# Tuning a nanobody against a HAD hydrolase-like protein

The target, a HAD hydrolase-like protein from Bacillales: MLQALIFDMDGTLFQTDKILELSLDDTFDHLRSLQLWDTVTPIDKYREIMGVPLPKVWEALLPDHSIEIREQTDAYFLDRIIENIKSGKGSLYPNVKEIFTYIKENNCSIYIASNGLKEYLRAIVTYYALDKWVIE

The starting nanobody: QVKLQQSGGGLVQPGGSLRLSCAASESIKFFYRKGWYRQAPGNQRELVATIYYNGNTEYADSVKGRFTISRDNAKNTVYLQMNNLEPGDTAVYYCNLALLNLRLGELDYWGQGTQVTVSS

Folding the sequences together gives this model.
């Protein structure tokens, strides 16, 4: 008898790719403002390599920049992810709240899992008011 | 491959102090989370202290006010200053550094562990 369902936040409930690409563009706007980048944000290259550890992403996108610039870029990107969620620039997939209502009406508990940043998960749950359905 | 080398443990009397060190083979600025865990015999590993990429810290209730996590980015080293030690702090302490993979989530790296023993 199933009494609980576990959902993955990233890519299942929340459109993580939208937030990541918005935050990448913010990050490259920042680099452009410092005259450390002079073209469009390398979105296509990012999409090809985003499956590697984050420091390796910066090595691939910023190969001619110093390690110090890559370190600053990494921190800025993480900050932008959190701030873009807090300001409402992400989105849930369609019908998530309707599905949660149905599950609770059938006496199932809902848990959310994420392998991402704890602050990221908390920001999503808070902005979209998911805490009334979700145990953790 | 990231390697973590711990040092600084040992035997100490109640009320004493120790400082644990965790030296990384790469820049620790890229690890969005750096922390210390401990495990006493027969218990699960528990979080002791965490410092995030932005400098924010978190502590277990049992160590607040007594333990301080810090980092030296130039030496790629994370520290745990443990003051006013109690017998209940006896455990193997592990450092943990986490990288983010945008598709896979956290990639955790662990030190080898160091024994801290608090007894009279």
């Amino acid at each position: 008898m199933l009494q609980a369902l576990i959902f993955d936040m990233d890519g299942t409930l929340f459109q993580t790719d939208k937030i990541l690409e918005l935050s990448l563009d913010d990050t490259f706007d920042h680099l452009r403002s410092l005259q450390l980048w002079d073209t469009v944000t390398p979105i296509d290259k990012y999409r090809e390599i985003m499956g590697v550890p984050l420091p390796k992403v910066w090595e691939a996108l910023l190969p001619d920049h110093s390690i110090e610039i890559r370190e600053q870029t990494d921190a800025y990107f993480l900050d932008r992810i959190i701030e873009n969620i807090k300001s409402g620039k992400g989105s849930l997939y369609p019908n998530v709240k309707e599905i949660f209502t149905y599950i609770k009406e059938n006496n199932c508990s809902i848990y959310i899992a994420s392998n991402g940043l704890k602050e990221y998960l908390r920001a999503i749950v808070t902005y979209y008011a998911l805490d009334k359905w979700v145990i953790e | 491959q990231v390697k973590l080398q711990q040092s600084g443990g040992g035997l100490v009397q109640p009320g004493g102090s120790l400082r644990l060190s965790c030296a990384a083979s790469e820049s620790i600025k890229f690890f969005y989370r750096k922390g210390w865990y401990r495990q006493a015999p027969g218990n699960q590993r528990e979080l002791v202290a965490t410092i995030y990429y932005n400098g924010n810290t978190e502590y277990a209730d049992s160590v607040k006010g007594r333990f301080t996590i810090s980092r030296d980015n130039a030496k790629n080293t994370v520290y745990l200053q443990m003051n006013n030690l109690e017998p209940g702090d006896t455990a193997v302490y592990y450092c943990n550094l986490a990288l983010l993979n945008l598709r896979l989530g956290e990639l955790d790296y662990w030190g080898q562990g160091t024994q801290v023993t608090v007894s009279s």

The site spans several target helices and the loops around Gly51 and Gly116. The nanobody meets it with three loops, CDR1, CDR2 and CDR3. Numbering is sequential along each chain, with no antibody scheme. All structures and outcomes here are computed, so experiments could tell a different story.

## CDR2 and CDR3 contacts

What happens if the binder changes Tyr53 to Val and Leu99 to Asp? The tyrosine lies against target Ala75 and Leu78 and hydrogen-bonds to Asp79, while the leucine touches Pro55. Predicted binding is far weaker, and no reliable pose emerges. Valine's short reach or a charge beside the proline could be responsible.

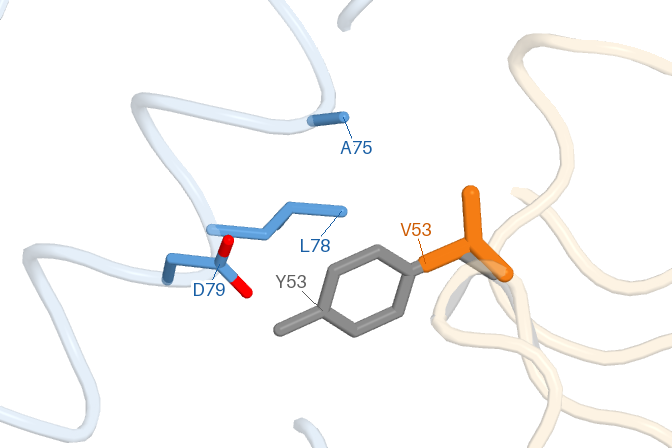
Tyr53 to Val, laid onto the earlier pose near target Ala75, Leu78 and Asp79, with the old side chain gray, the new orange and the target blue. These views use one predicted model apiece and draw its polar contacts as dashes; the text goes by what most predictions agree on, which may be fewer bonds.

How about Tyr52 to Glu, where the binder only grazes target Lys118? This design is predicted to bind better and becomes the current lead. Glu52 sits near the like charge of target Glu119, so its contacts do not explain the gain.

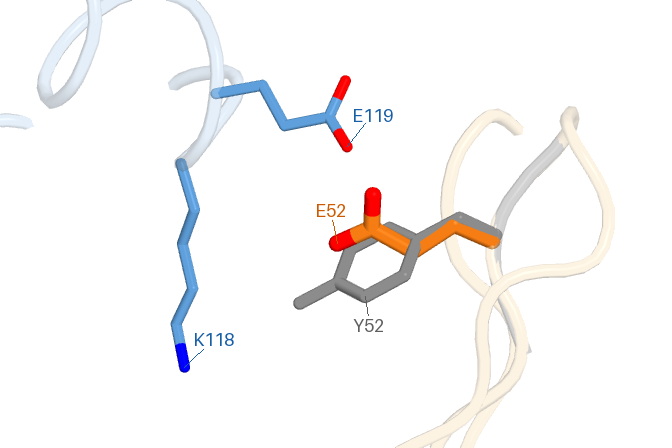
Tyr52 to Glu beside target Lys118 and Glu119.

What follows from Tyr53 to Arg, at target Leu78 and Asp79, with Leu107 to Ile, at target Pro53? The pair is predicted to stabilize the complex, and both changes are kept. Arg53 forms salt bridges with target Asp79 and Glu119, Glu52 now pairs with Lys118, and Ile107 stays on Pro53. Better charge matching probably helps, though the isoleucine may contribute.

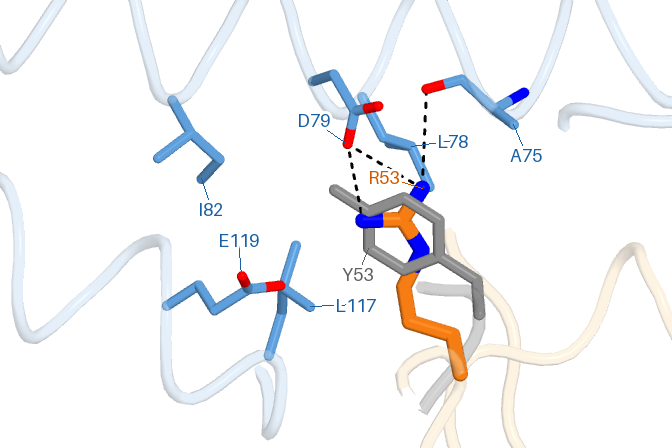
Tyr53 to Arg near target Leu78, Asp79 and Glu119.

## Across the three loops

How does the binder respond to Phe30 to Arg and Glu106 to His? The phenylalanine nestles among target Pro55, Ile67, Arg70, Glu71 and Asp74, and the glutamate bonds to Gly116's backbone. It is expected to be a much weaker binder. Arg30 pairs with target Glu71 and His106 bonds to Asn115, but these may be poor compensation for the ring's broad packing.

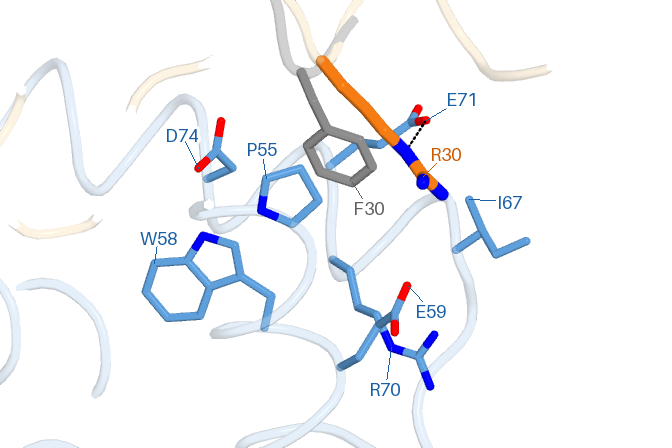
Phe30 to Arg among target Pro55, Ile67, Arg70, Glu71 and Asp74.

And Leu99 to Phe with Tyr109 to Asp? The leucine rests on target Pro53 and Pro55, and the tyrosine just brushes Pro53. Predicted binding is weaker. Phe99 keeps only Pro53 and Asp109 makes no lasting contact, suggesting a poorer nonpolar fit over the prolines.

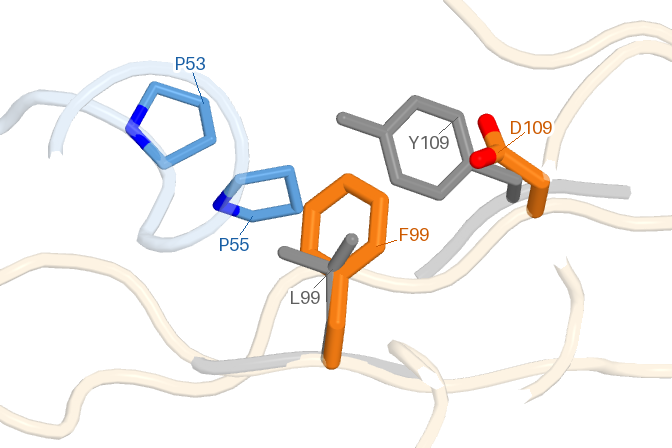
Leu99 to Phe and Tyr109 to Asp near target Pro53 and Pro55.

What if Phe30, Arg33, Glu52 and Arg53 all change to Tyr? Phe30 fills its patch, Arg33 skims target Gly116, and the other two hold salt bridges. The design is predicted to bind far worse. The pose shifts, taking Tyr30 to target Lys56 and Glu59 and Tyr53 to Pro55, Glu71 and Asp74. Losing several anchors together is a plausible cause.

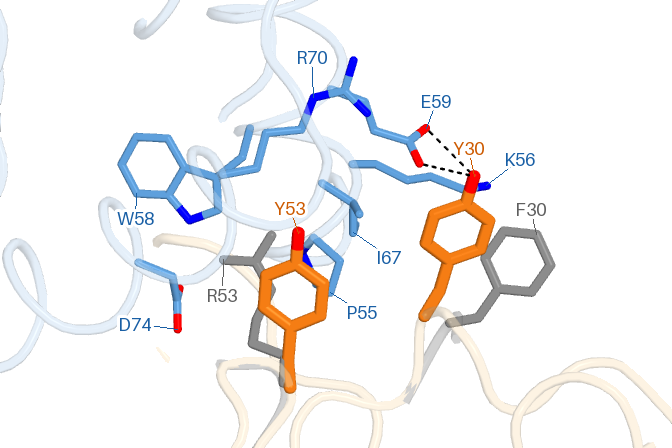
Phe30 to Tyr and Arg53 to Tyr near target Pro55, Lys56 and Glu59, with the old binder laid onto the new pose.

What does Arg53 to Glu do alone, given the arginine's pairing with target Asp79 and Glu119? It is predicted to destabilize the complex severely, leaving no dependable pose. A negative charge between two acids probably turns attraction into repulsion.

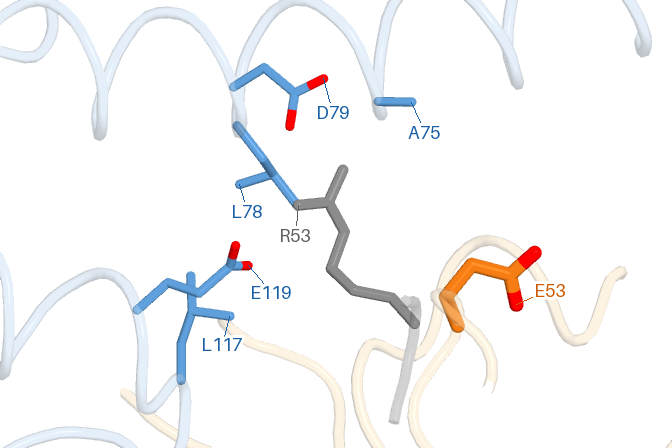
Arg53 to Glu, laid onto the earlier pose near target Asp79 and Glu119.

Now consider Phe30 to Lys, Leu100 to Asp, Leu104 to Met and Glu106 to Lys: what results? Phe30 and Glu106 hold the contacts already described, Leu100 shares a backbone bond with target Leu54, and Leu104 meets Thr16, Leu20, Ile81 and Tyr120. Predicted binding is much weaker, with no trustworthy pose. Charging two nonpolar positions may be costly, but no change is isolated.

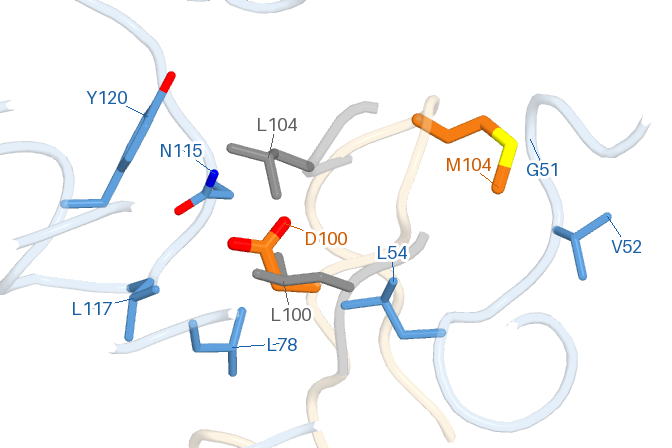
Leu104 to Met and Leu100 to Asp, laid onto the earlier pose near target Leu54, Asn115 and Tyr120.

## Polar contacts around target Glu71 and Lys118

What comes of Lys29 to Ser, Arg53 to Tyr, Thr57 to Ile and Arg103 to Gly? Lys29 pairs with target Glu71, Arg53 bridges its two acids, Thr57 makes no regular contact, and Arg103 touches Met50. Predicted binding is about the same, and the current lead stays. Ser29 hydrogen-bonds to target Glu71 and Tyr53 to Asp79, while Ile57 and Gly103 touch little. Hydrogen bonds and packing can apparently stand in for these salt bridges.

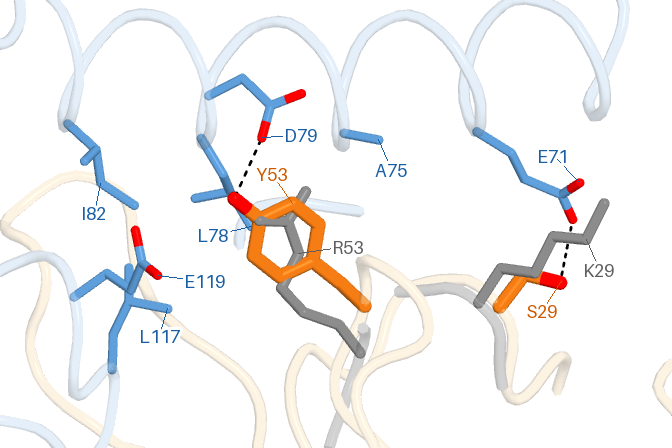
Arg53 to Tyr and Lys29 to Ser near target Glu71, Leu78 and Asp79.

What about Glu52 to Gln, at the salt bridge with target Lys118? The design is expected to bind about equally well and is not adopted. Gln52 bonds to the backbones of target Gly116 and Lys118, so a neutral polar group seems sufficient.

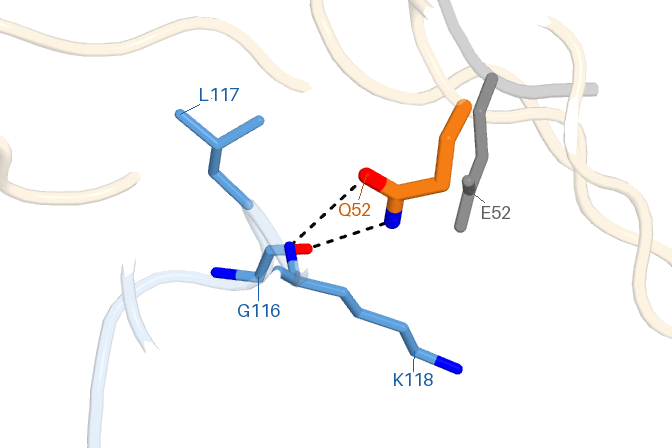
Glu52 to Gln beside target Gly116 and Lys118.

How do Ser27 to Arg and Arg33 to His fare? The serine hydrogen-bonds to target Glu71, and Arg33 hardly reaches Gly116. The design is predicted to bind far worse. Arg27 gains salt bridges with target Glu68 and Glu71, but His33 has no stable contact, binder Tyr32 leaves Gly116, and Glu52 loses its bridge. These losses may outweigh the new pairs.

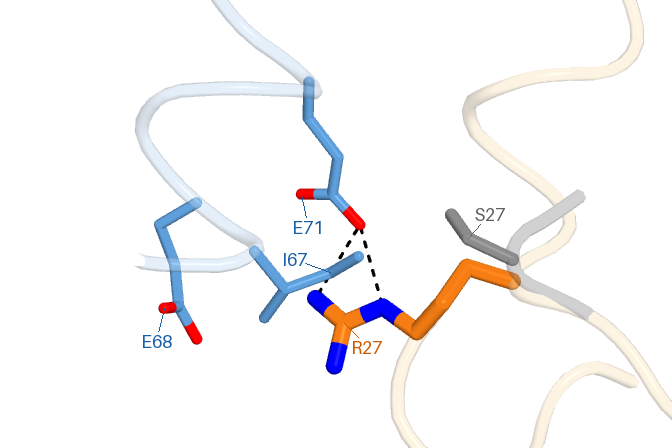
Ser27 to Arg near target Ile67, Glu68 and Glu71.

What if the changes are Lys29 to Ser, Arg33 to Tyr, Glu52 to Tyr and Asn54 to Asp? Lys29 and Glu52 hold salt bridges, while the others scarcely meet the target. A weaker binder is expected. Ser29 still touches target Glu71 and Tyr52 hydrogen-bonds to Lys118, while Tyr33 and Asp54 remain unengaged. Undoing the earlier gain at position 52 is one likely cause.

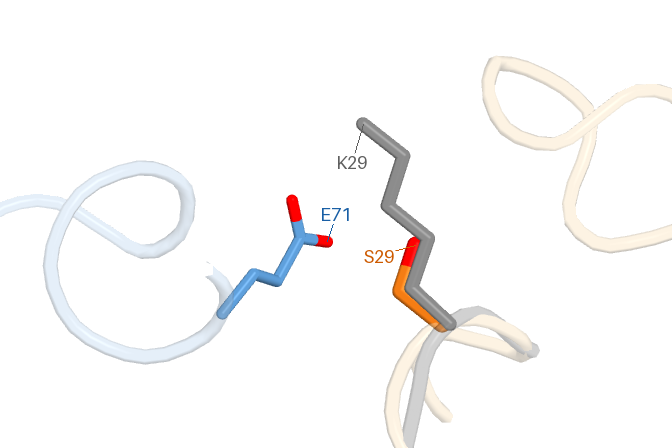
Lys29 to Ser beside target Glu71.

## CDR1 and the tip of CDR3

What is the effect of Phe30 to Trp, Tyr32 to Arg, Asn101 to Gly and Leu102 to Val? Phe30 occupies its patch, Tyr32 contacts target Gly116 and Leu117, Asn101 touches Gly51, and Leu102 meets Tyr46, Ile49, Met50 and Val57. Predicted binding is far weaker. Trp30 and Val102 retain much of the packing, but Arg32 and Gly101 make only faint contact, which may explain part of the loss.

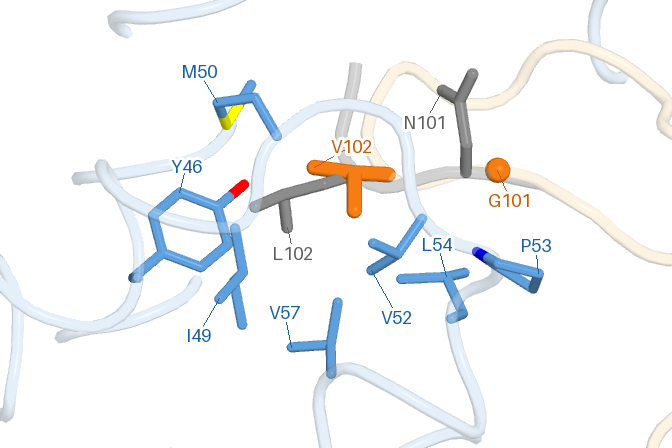
Leu102 to Val and Asn101 to Gly near target Tyr46, Met50, Val52 and Val57.

And Tyr32 to Ile, Asn54 to Asp, Leu102 to Ser and Asp108 to Pro? Tyr32 and Leu102 pack as just described, and the other two have no persistent target contact. This design is predicted to bind better, and all four changes enter the current lead. Ile32 still covers target Gly116 and Leu117. Ser102 adds hydrogen bonds to Tyr46 and the backbones of Ile49 and Gly51. Asp54 lies near the like-charged target Glu119, and Pro108 stays out of contact. The serine's bonds are a plausible, though unisolated, benefit.

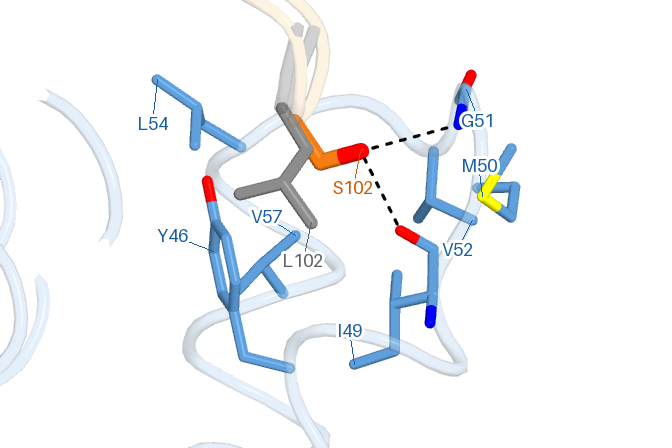
Leu102 to Ser near target Tyr46, Ile49 and Gly51.

Where do Ile32 to Pro, Glu58 to Leu, Leu99 to Phe and Ser102 to Tyr take the binder? Ile32 touches target Leu117, Glu58 pairs with Lys118, Leu99 rests on Pro55, and Ser102 bonds to the Gly51 loop. The set is predicted to destabilize the complex greatly, and no convincing pose remains. Crowding at position 102, a distorted CDR1 or the lost salt bridge could each contribute.

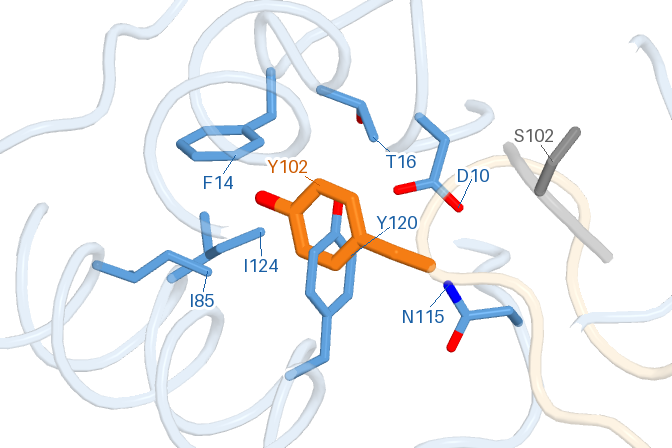
Ser102 to Tyr, laid onto the earlier pose near target Asp10, Thr16, Asn115 and Tyr120.

## What this target wants

The best design, predicted to bind far better than the start, carries Ile32, Glu52, Arg53, Asp54, Ser102, Ile107 and Pro108: QVKLQQSGGGLVQPGGSLRLSCAASESIKFFIRKGWYRQAPGNQRELVATIERDGNTEYADSVKGRFTISRDNAKNTVYLQMNNLEPGDTAVYYCNLALLNSRLGEIPYWGQGTQVTVSS

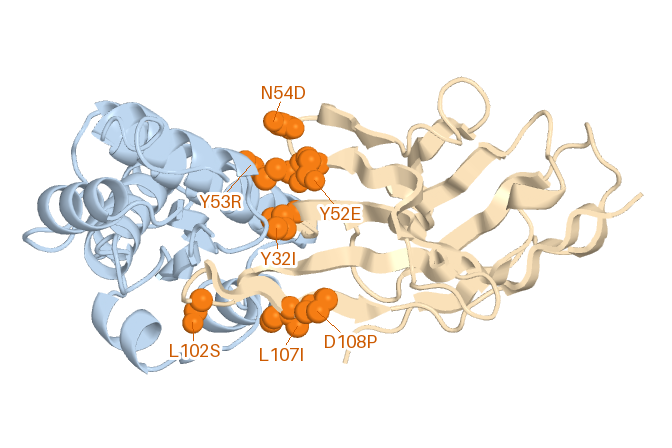
The final complex, with the target pale blue, the binder pale orange and side chains that differ from the start as orange spheres.

The predictions favor Phe30 on the target's Pro55 and Ile67 patch, with Ser27 and a polar residue at 29 facing Glu71. In CDR2, they favor Glu or Gln at 52, with Glu58, beside target Lys118. Position 53 suits a long hydrogen-bond donor, Arg or in some settings Tyr, that covers target Leu78 and reaches Asp79.

The best model also has aliphatic side chains at binder positions 32, 99, 100, 104 and 107, and a small polar serine at 102 against the target's Gly51 loop.

The clearest thing to avoid is an acid at binder position 53. Replacing Phe30, Leu99 or Arg33 also always accompanies weaker predicted binding, though never as a lone change. Extra salt bridges are no guarantee of a gain when existing contacts are lost.